# Side-chain replacements in a minibinder against a multi-ubiquitin domain-containing protein

The target was a multi-ubiquitin domain-containing protein from Pseudomonadota.

Target sequence: MSESDKIEHQLEQALGDLAEVKHELVEAVAEEHRTEAKIETAEHRIEEIAEELAHDSKIKVNGRTRTVEGDEVSFEQVVKLAFPTGPTKPNTKFTVTYRNAAQVPAMDEMDPGQSVKVKRGHNPENETIFNVTETVLS

Starting binder: SLVNSPSVRELLRMLVKSLEEIKQLLEDQIAEAEKKGSKKAKKKIRRNKKMIKRVEKMLRIVRKLLQ

Predicted starting complex, target first:
């Protein structure tokens, strides 16, 4: 099942939940308790769909929140976010560390060419955090 | 992205319409219950207002996806 098919199926299920709620409200055929529970089910499903459709992730880079597409962030992407114009000094390298990542290990140093799976969503209290420093080569 | 798929956007618009209809039904029930004033009617008003708040939250979520 494609990712598009899965999302469409979930949306159709949410529409089904709401159709049941409408029927119960029009016909008064269920206790209000049951109708409220179905509204809560629809709410949770819609929240899950919104999370899946949110293709952006929020991360912190050197203390500043950034938005990236998808849920994987490369060494090169993080360096570009921290130093958009590139190196500020000759004979330097960038050192990247991360924590609270959505992978094992959740905290480590990144090498050039590596990517890190970041926490999805827009919860500022649960973001993957990157630190980027420019160091002089001896 | 999937949110820009025409089929996904059509389903999201159907969700908005369905949620708006449910909100109106709940509001109509409140208006009818306000005419009665009984203890049972007051309880129904409180429960419907709670359900309306959840519907409004869902509307905000889905409308934001459609922006």

All structures and binding effects were predicted, not measured, and may be mistaken.

## 1. Positions 47 and 51

The first candidate combined R to I at position 47 with M to R at position 51, in the binder's second helix, and came out far behind the starting design in the prediction. R47 had formed salt bridges with target E32 and E36, while M51 had rested against target T35, E36 and I39. No reliable complex emerged, and neither replacement could be blamed individually.

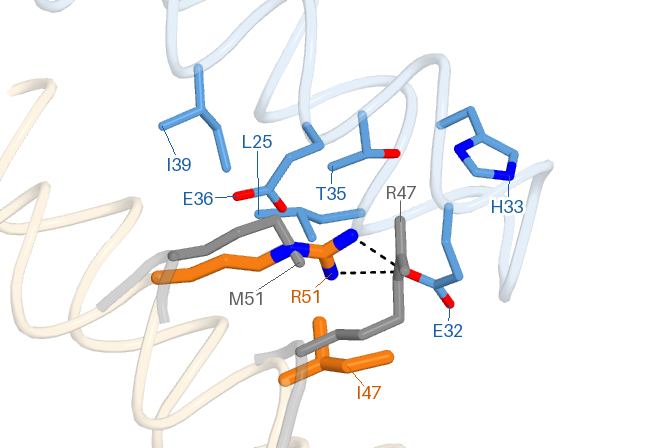
Replacements R to I at position 47 and M to R at position 51 (old side chains gray, new orange), with target E32, E36 and I39 in blue. In every panel, a dashed line is a polar contact in that particular model; the text counts only contacts that most of the models share.

## 2. Positions 29 and 65

Q to L at position 29, with L to Y at position 65, produced a large predicted loss. In the first helix, binder Q29 had hydrogen-bonded to the backbone of target L25; in the second, L65 had contacted target A50 and L53. Leucine's side chain cannot make that bond, and tyrosine may have been too bulky, but the binder's placement was too uncertain to tell.

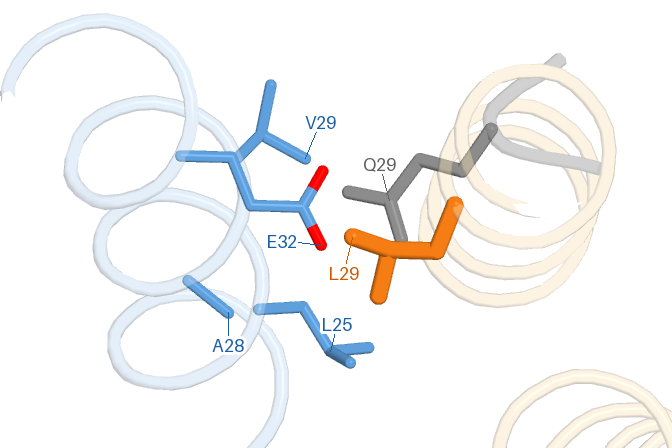
Q to L at position 29, beside target L25, A28 and V29.

## 3. Positions 7 and 58

Pairing S to F at position 7 with M to I at position 58 was predicted to be very damaging. Binder S7, in the first helix, had hydrogen-bonded to target E8, and M58, in the second, had lain against target A42, E43 and I46. The candidate gave up both a hydroxyl and a flexible side chain, and yielded no dependable complex.

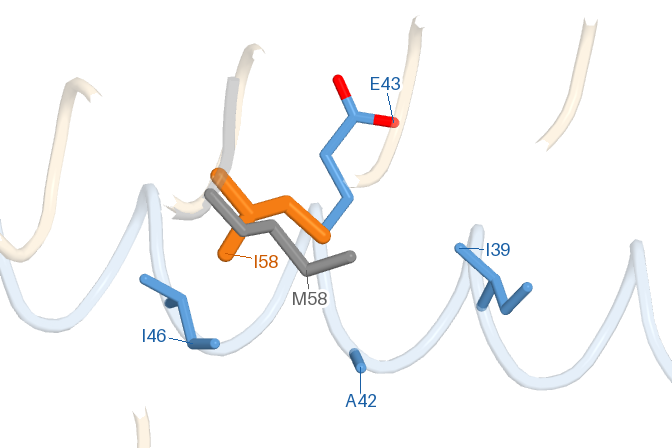
M to I at position 58, near target A42, E43 and I46.

## 4. Positions 47 and 58

R to S at position 47 and M to K at position 58 together fell far behind in the prediction. Serine could not reproduce the salt bridges to target E32 and E36, while lysine brought charge to a position facing nonpolar target A42 and I46. Without a trustworthy structure, their contributions remained unresolved.

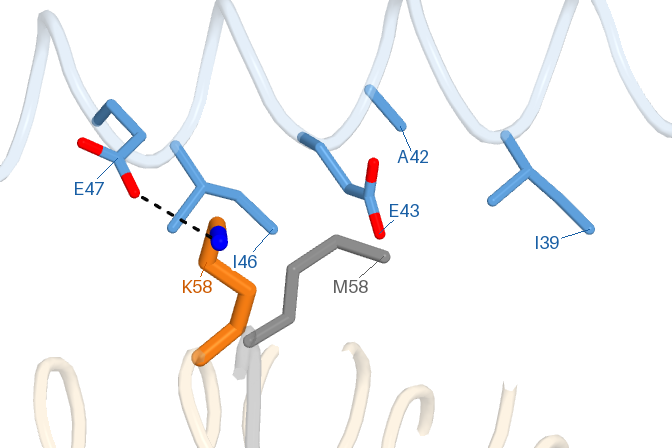
M to K at position 58, with target A42, E43 and I46.

## 5. Position 18

S to K at position 18 gave a predicted loss, though a smaller one than the preceding candidates. This first-helix site kept its contact with target L18, but the lysine lay near target K22, suggesting repulsion between positive charges. A new contact between binder R54 and target E43 did not compensate.

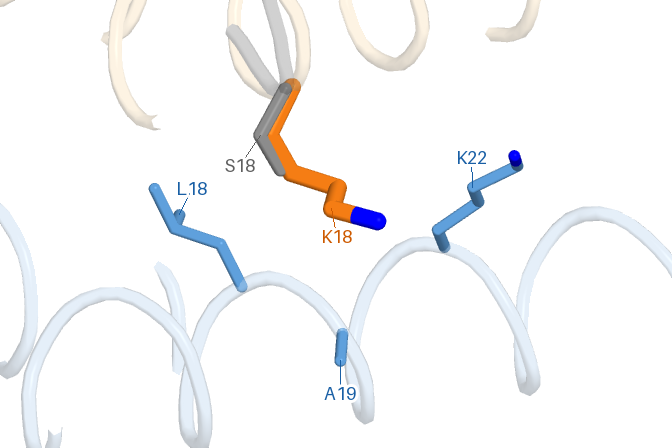
S to K at position 18, opposite target L18 and K22.

## 6. Position 44

A large predicted loss followed K to R at position 44, in the second helix. Both residues leaned on target E32 and formed a salt bridge with it, so the contacts did not explain the result.

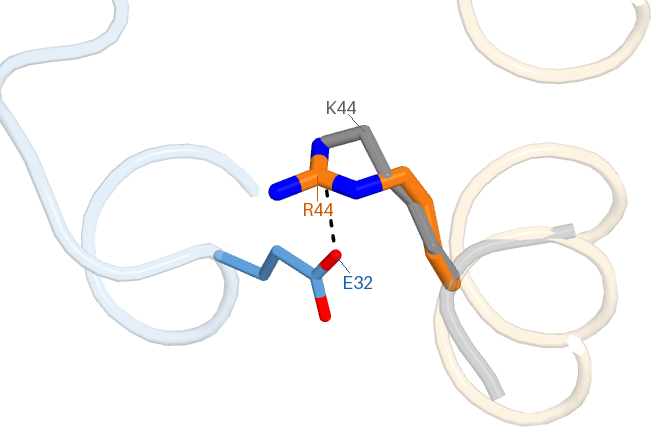
K to R at position 44, beside target E32.

## 7. Position 58

M to H at position 58 was predicted to be severely damaging. The binder could not be placed reliably, but a rigid, polar ring plausibly suited the surface of target A42, E43 and I46 less well than pliable methionine.

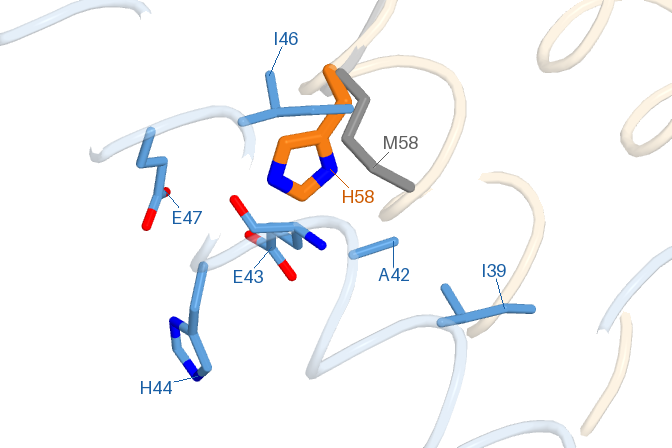
M to H at position 58, overlaid on the earlier design's pose, near target A42, E43 and I46.

## 8. Positions 2 and 61

With L to F at position 2 and I to V at position 61, the candidate came out far behind in the prediction. In the binder's opening loop, F2 retained target E3 and S4 and also reached I7. In the second helix, V61 only grazed target I46 and A50, whereas isoleucine had sat against I46. Looser packing there may have outweighed the added contact, although neither replacement was tested alone.

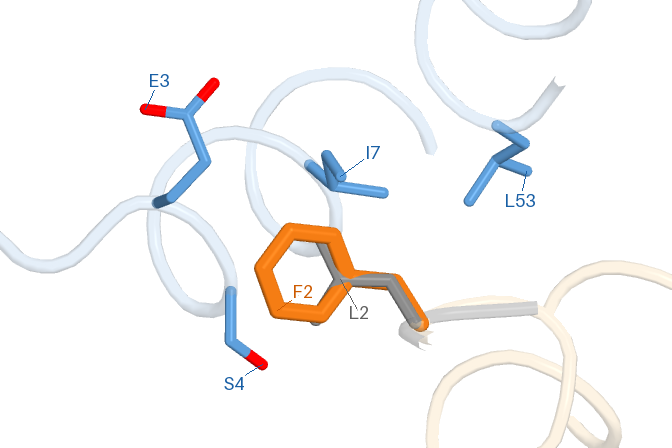
L to F at position 2, near target E3, S4 and I7.

## 9. Position 19

L to M at position 19 brought a large predicted loss. This first-helix residue met target L18 both before and after, leaving no evident cause in the contacts.

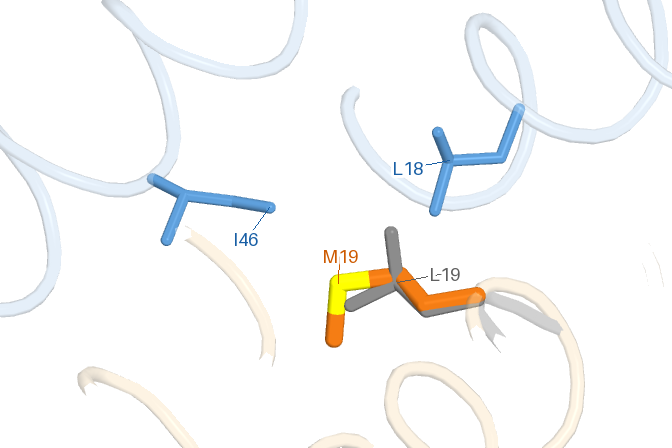
L to M at position 19, with target L18 and I46.

## 10. Position 58

On its own, M to I at position 58 was predicted to be strongly damaging. Isoleucine kept target E43 and I46 but lost A42. Binder L12 and I61 parted from target L11 and I46, respectively, while binder L15 and V55 gained target I46 and I39. The shorter, branched side chain apparently disturbed packing along both helices.

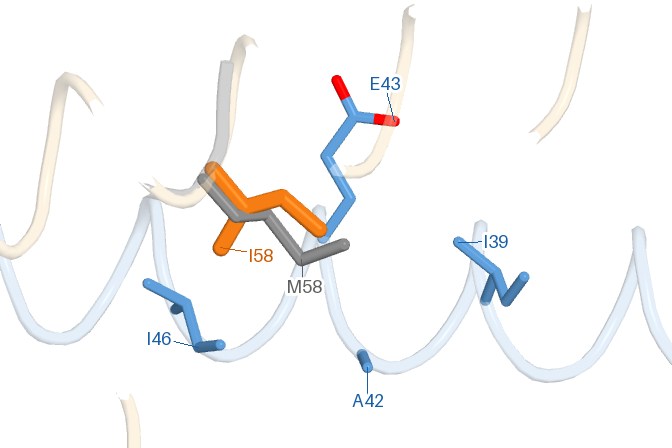
M to I at position 58, facing target I39, A42, E43 and I46.

## 11. Position 58

M to N at position 58 finished far behind in the prediction. No credible complex was obtained; asparagine was probably too short and polar to cover target A42 and I46 as methionine had. The starting design remained the current lead.

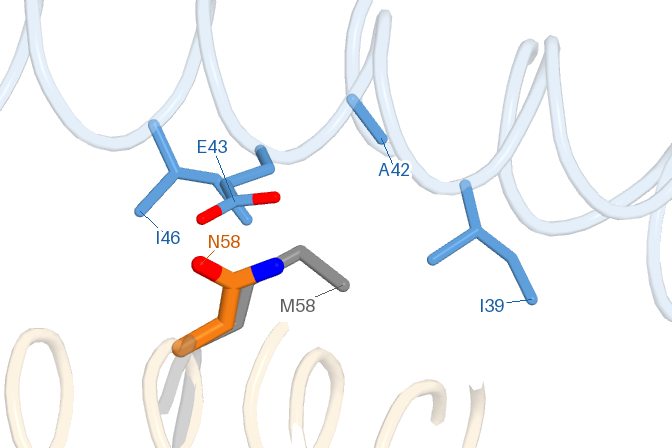
M to N at position 58, near target A42, E43 and I46.

## 12. Position 8

V to I at position 8 came out ahead in the prediction, and this candidate became the current lead. From the first helix, valine had reached only target L53, whereas isoleucine also met I7, E8 and L11. Binder L15 and R54 added packing against target I46 and E43, respectively. The extra carbon seemed to fill a largely hydrophobic space.

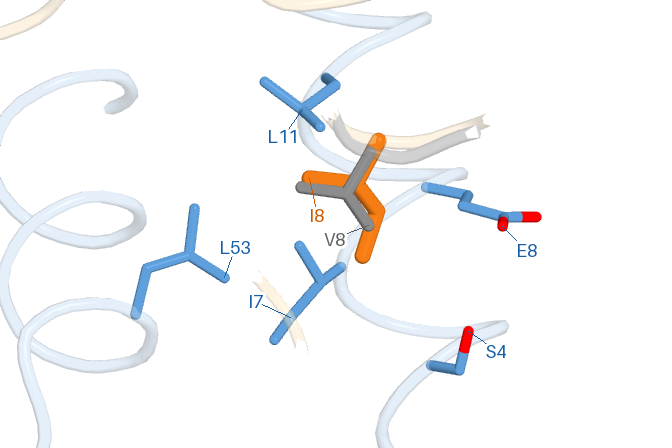
V to I at position 8, among target I7, E8, L11 and L53.

## 13. Positions 47 and 51

Applied to the current lead, R to I at position 47 and M to R at position 51 caused a large predicted loss. R47 had bridged to target E32 and E36 and, in this background, hydrogen-bonded to H33. M51 had covered target T35, E36 and I39, where burying arginine's charge could be costly. No reliable structure was available to check this.

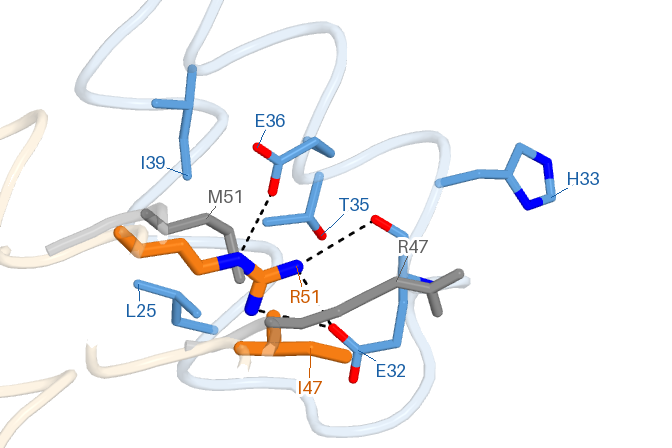
R to I at position 47 and M to R at position 51, near target E32, H33, E36 and I39.

## 14. Positions 22 and 62

The combination of I to E at position 22 and V to L at position 62 was predicted to be highly damaging. Binder I22, in the first helix, had nestled among target L18, V21 and K22, while V62, in the second, had only skimmed target I46. Burial of glutamate was a plausible cause, but the binding geometry was uncertain and the effects were not separated.

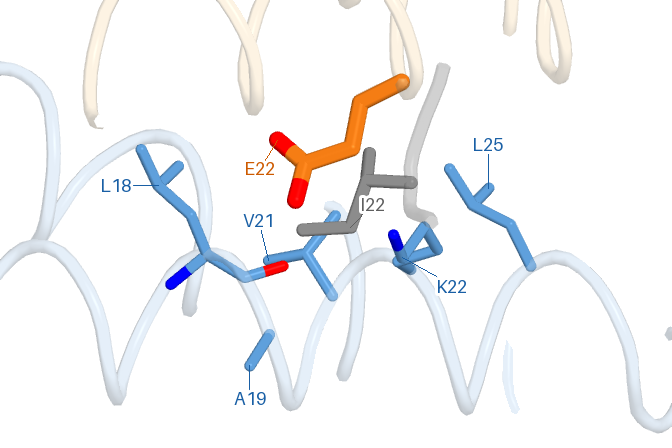
I to E at position 22, with target L18, V21 and K22.

## 15. Position 62

V to K at position 62 left the candidate far behind in the prediction. Valine's marginal contact with target I46 hardly accounted for this, and no convincing complex resulted. Lysine may have brought charge too near the hydrophobic interface or unsettled the binder's own fold.

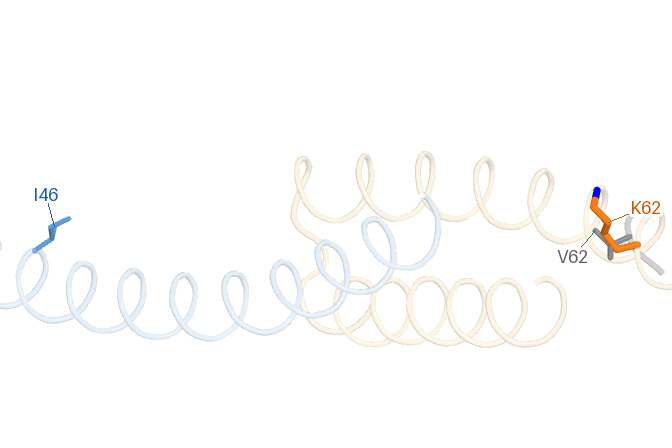
V to K at position 62, near target I46.

## 16. Positions 15 and 47

L to I at position 15, together with R to K at position 47, gave a large predicted loss. In the first helix, I15 kept target L15 but exchanged A14 and I46 for L11. K47 touched target E32 and E36 without arginine's salt bridges or its hydrogen bond to H33. Altered branching at position 15 may have spoiled the fit, though either replacement could have contributed.

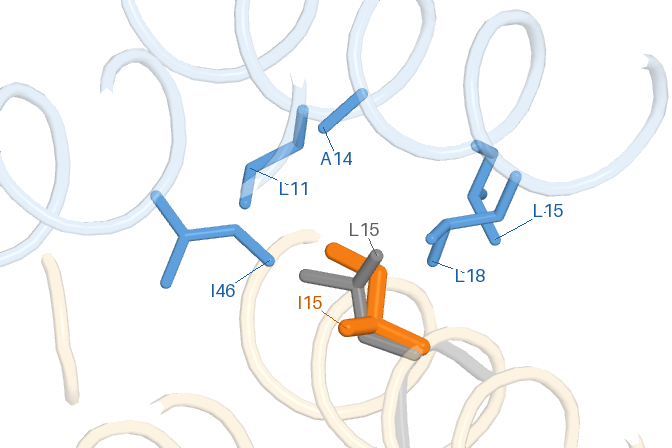
L to I at position 15, among target L11, A14, L15 and I46.

## 17. Positions 7 and 47

S to R at position 7 and R to I at position 47 were jointly predicted to be advantageous, and both joined I8 in the current lead. R7 traded serine's hydrogen bond to target E8 for packing against it and a salt bridge to E12, which binder L11 now also touched. I47 stayed against target E32, H33 and E36 without the former polar bonds.

Those bonds were thus dispensable here, perhaps offset by the new charge pair, although neither replacement could be credited alone. The result also cast suspicion on R51 in candidates 1 and 13.

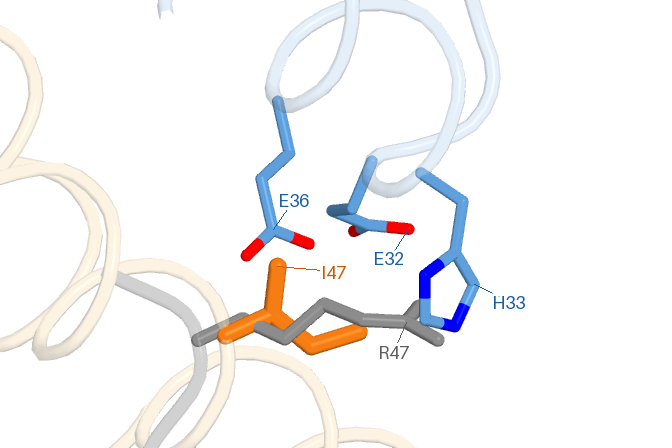
R to I at position 47, beside target E32, H33 and E36.

## 18. Positions 8 and 12

I to M at position 8 with L to Y at position 12, both in the first helix, came out far behind the current lead in the prediction. M8 gained target E8 but lost L53, while Y12 contacted target L11 as leucine had. Elsewhere, binder R7 swapped packing for a salt bridge with target E8, binder L11 lost target E12, and binder V62 replaced L15 against target I46. Losing target L53 may have mattered, but tyrosine's bulk could also have shifted the interface.

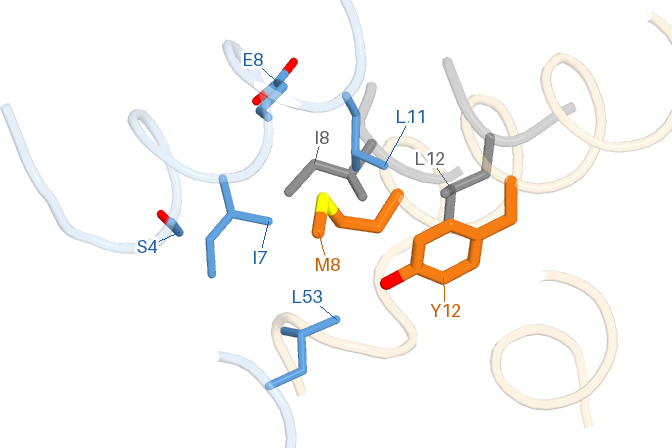
I to M at position 8 and L to Y at position 12, near target I7, L11 and L53.

## What the predictions favored

Candidate 17 was the best design overall, differing from the start by R7, I8 and I47.

Final binder: SLVNSPRIRELLRMLVKSLEEIKQLLEDQIAEAEKKGSKKAKKKIRINKKMIKRVEKMLRIVRKLLQ

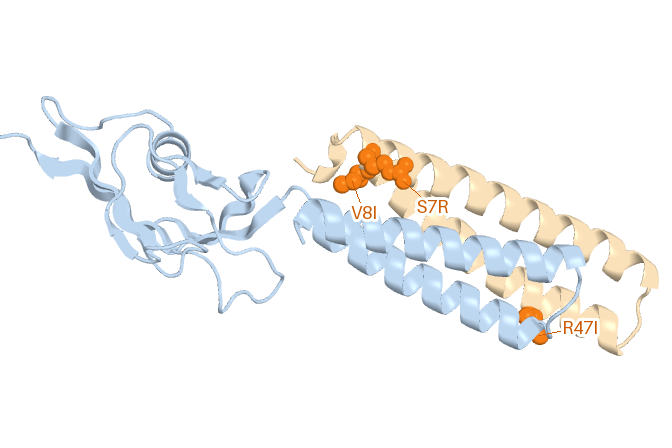
The final complex, with the target pale blue, the binder pale orange and the replaced side chains as orange spheres.

The predictions favored a nonpolar face spanning both binder helices. In the first, I8 linked target I7, L11 and L53, while binder L15, L19, I22 and L25 followed the target from A14 to V26. In the second, M51, M58, I61 and L65 covered target I39, A42, I46, A50 and L53. Methionine at position 58 was the best-supported preference, since histidine, isoleucine and asparagine each caused large predicted losses.

Around this core, the favored design paired opposite charges: binder R7, K44, R54 and K57 met target glutamates, and binder E21 met target K22. Position 47 tolerated isoleucine, at least alongside R7. The predictions argued against lysine at positions 18 and 62 and, less directly, against charge at positions 22 and 51. Even conservative replacements called for caution, as leucine was strongly preferred to methionine at position 19, and lysine to arginine at position 44.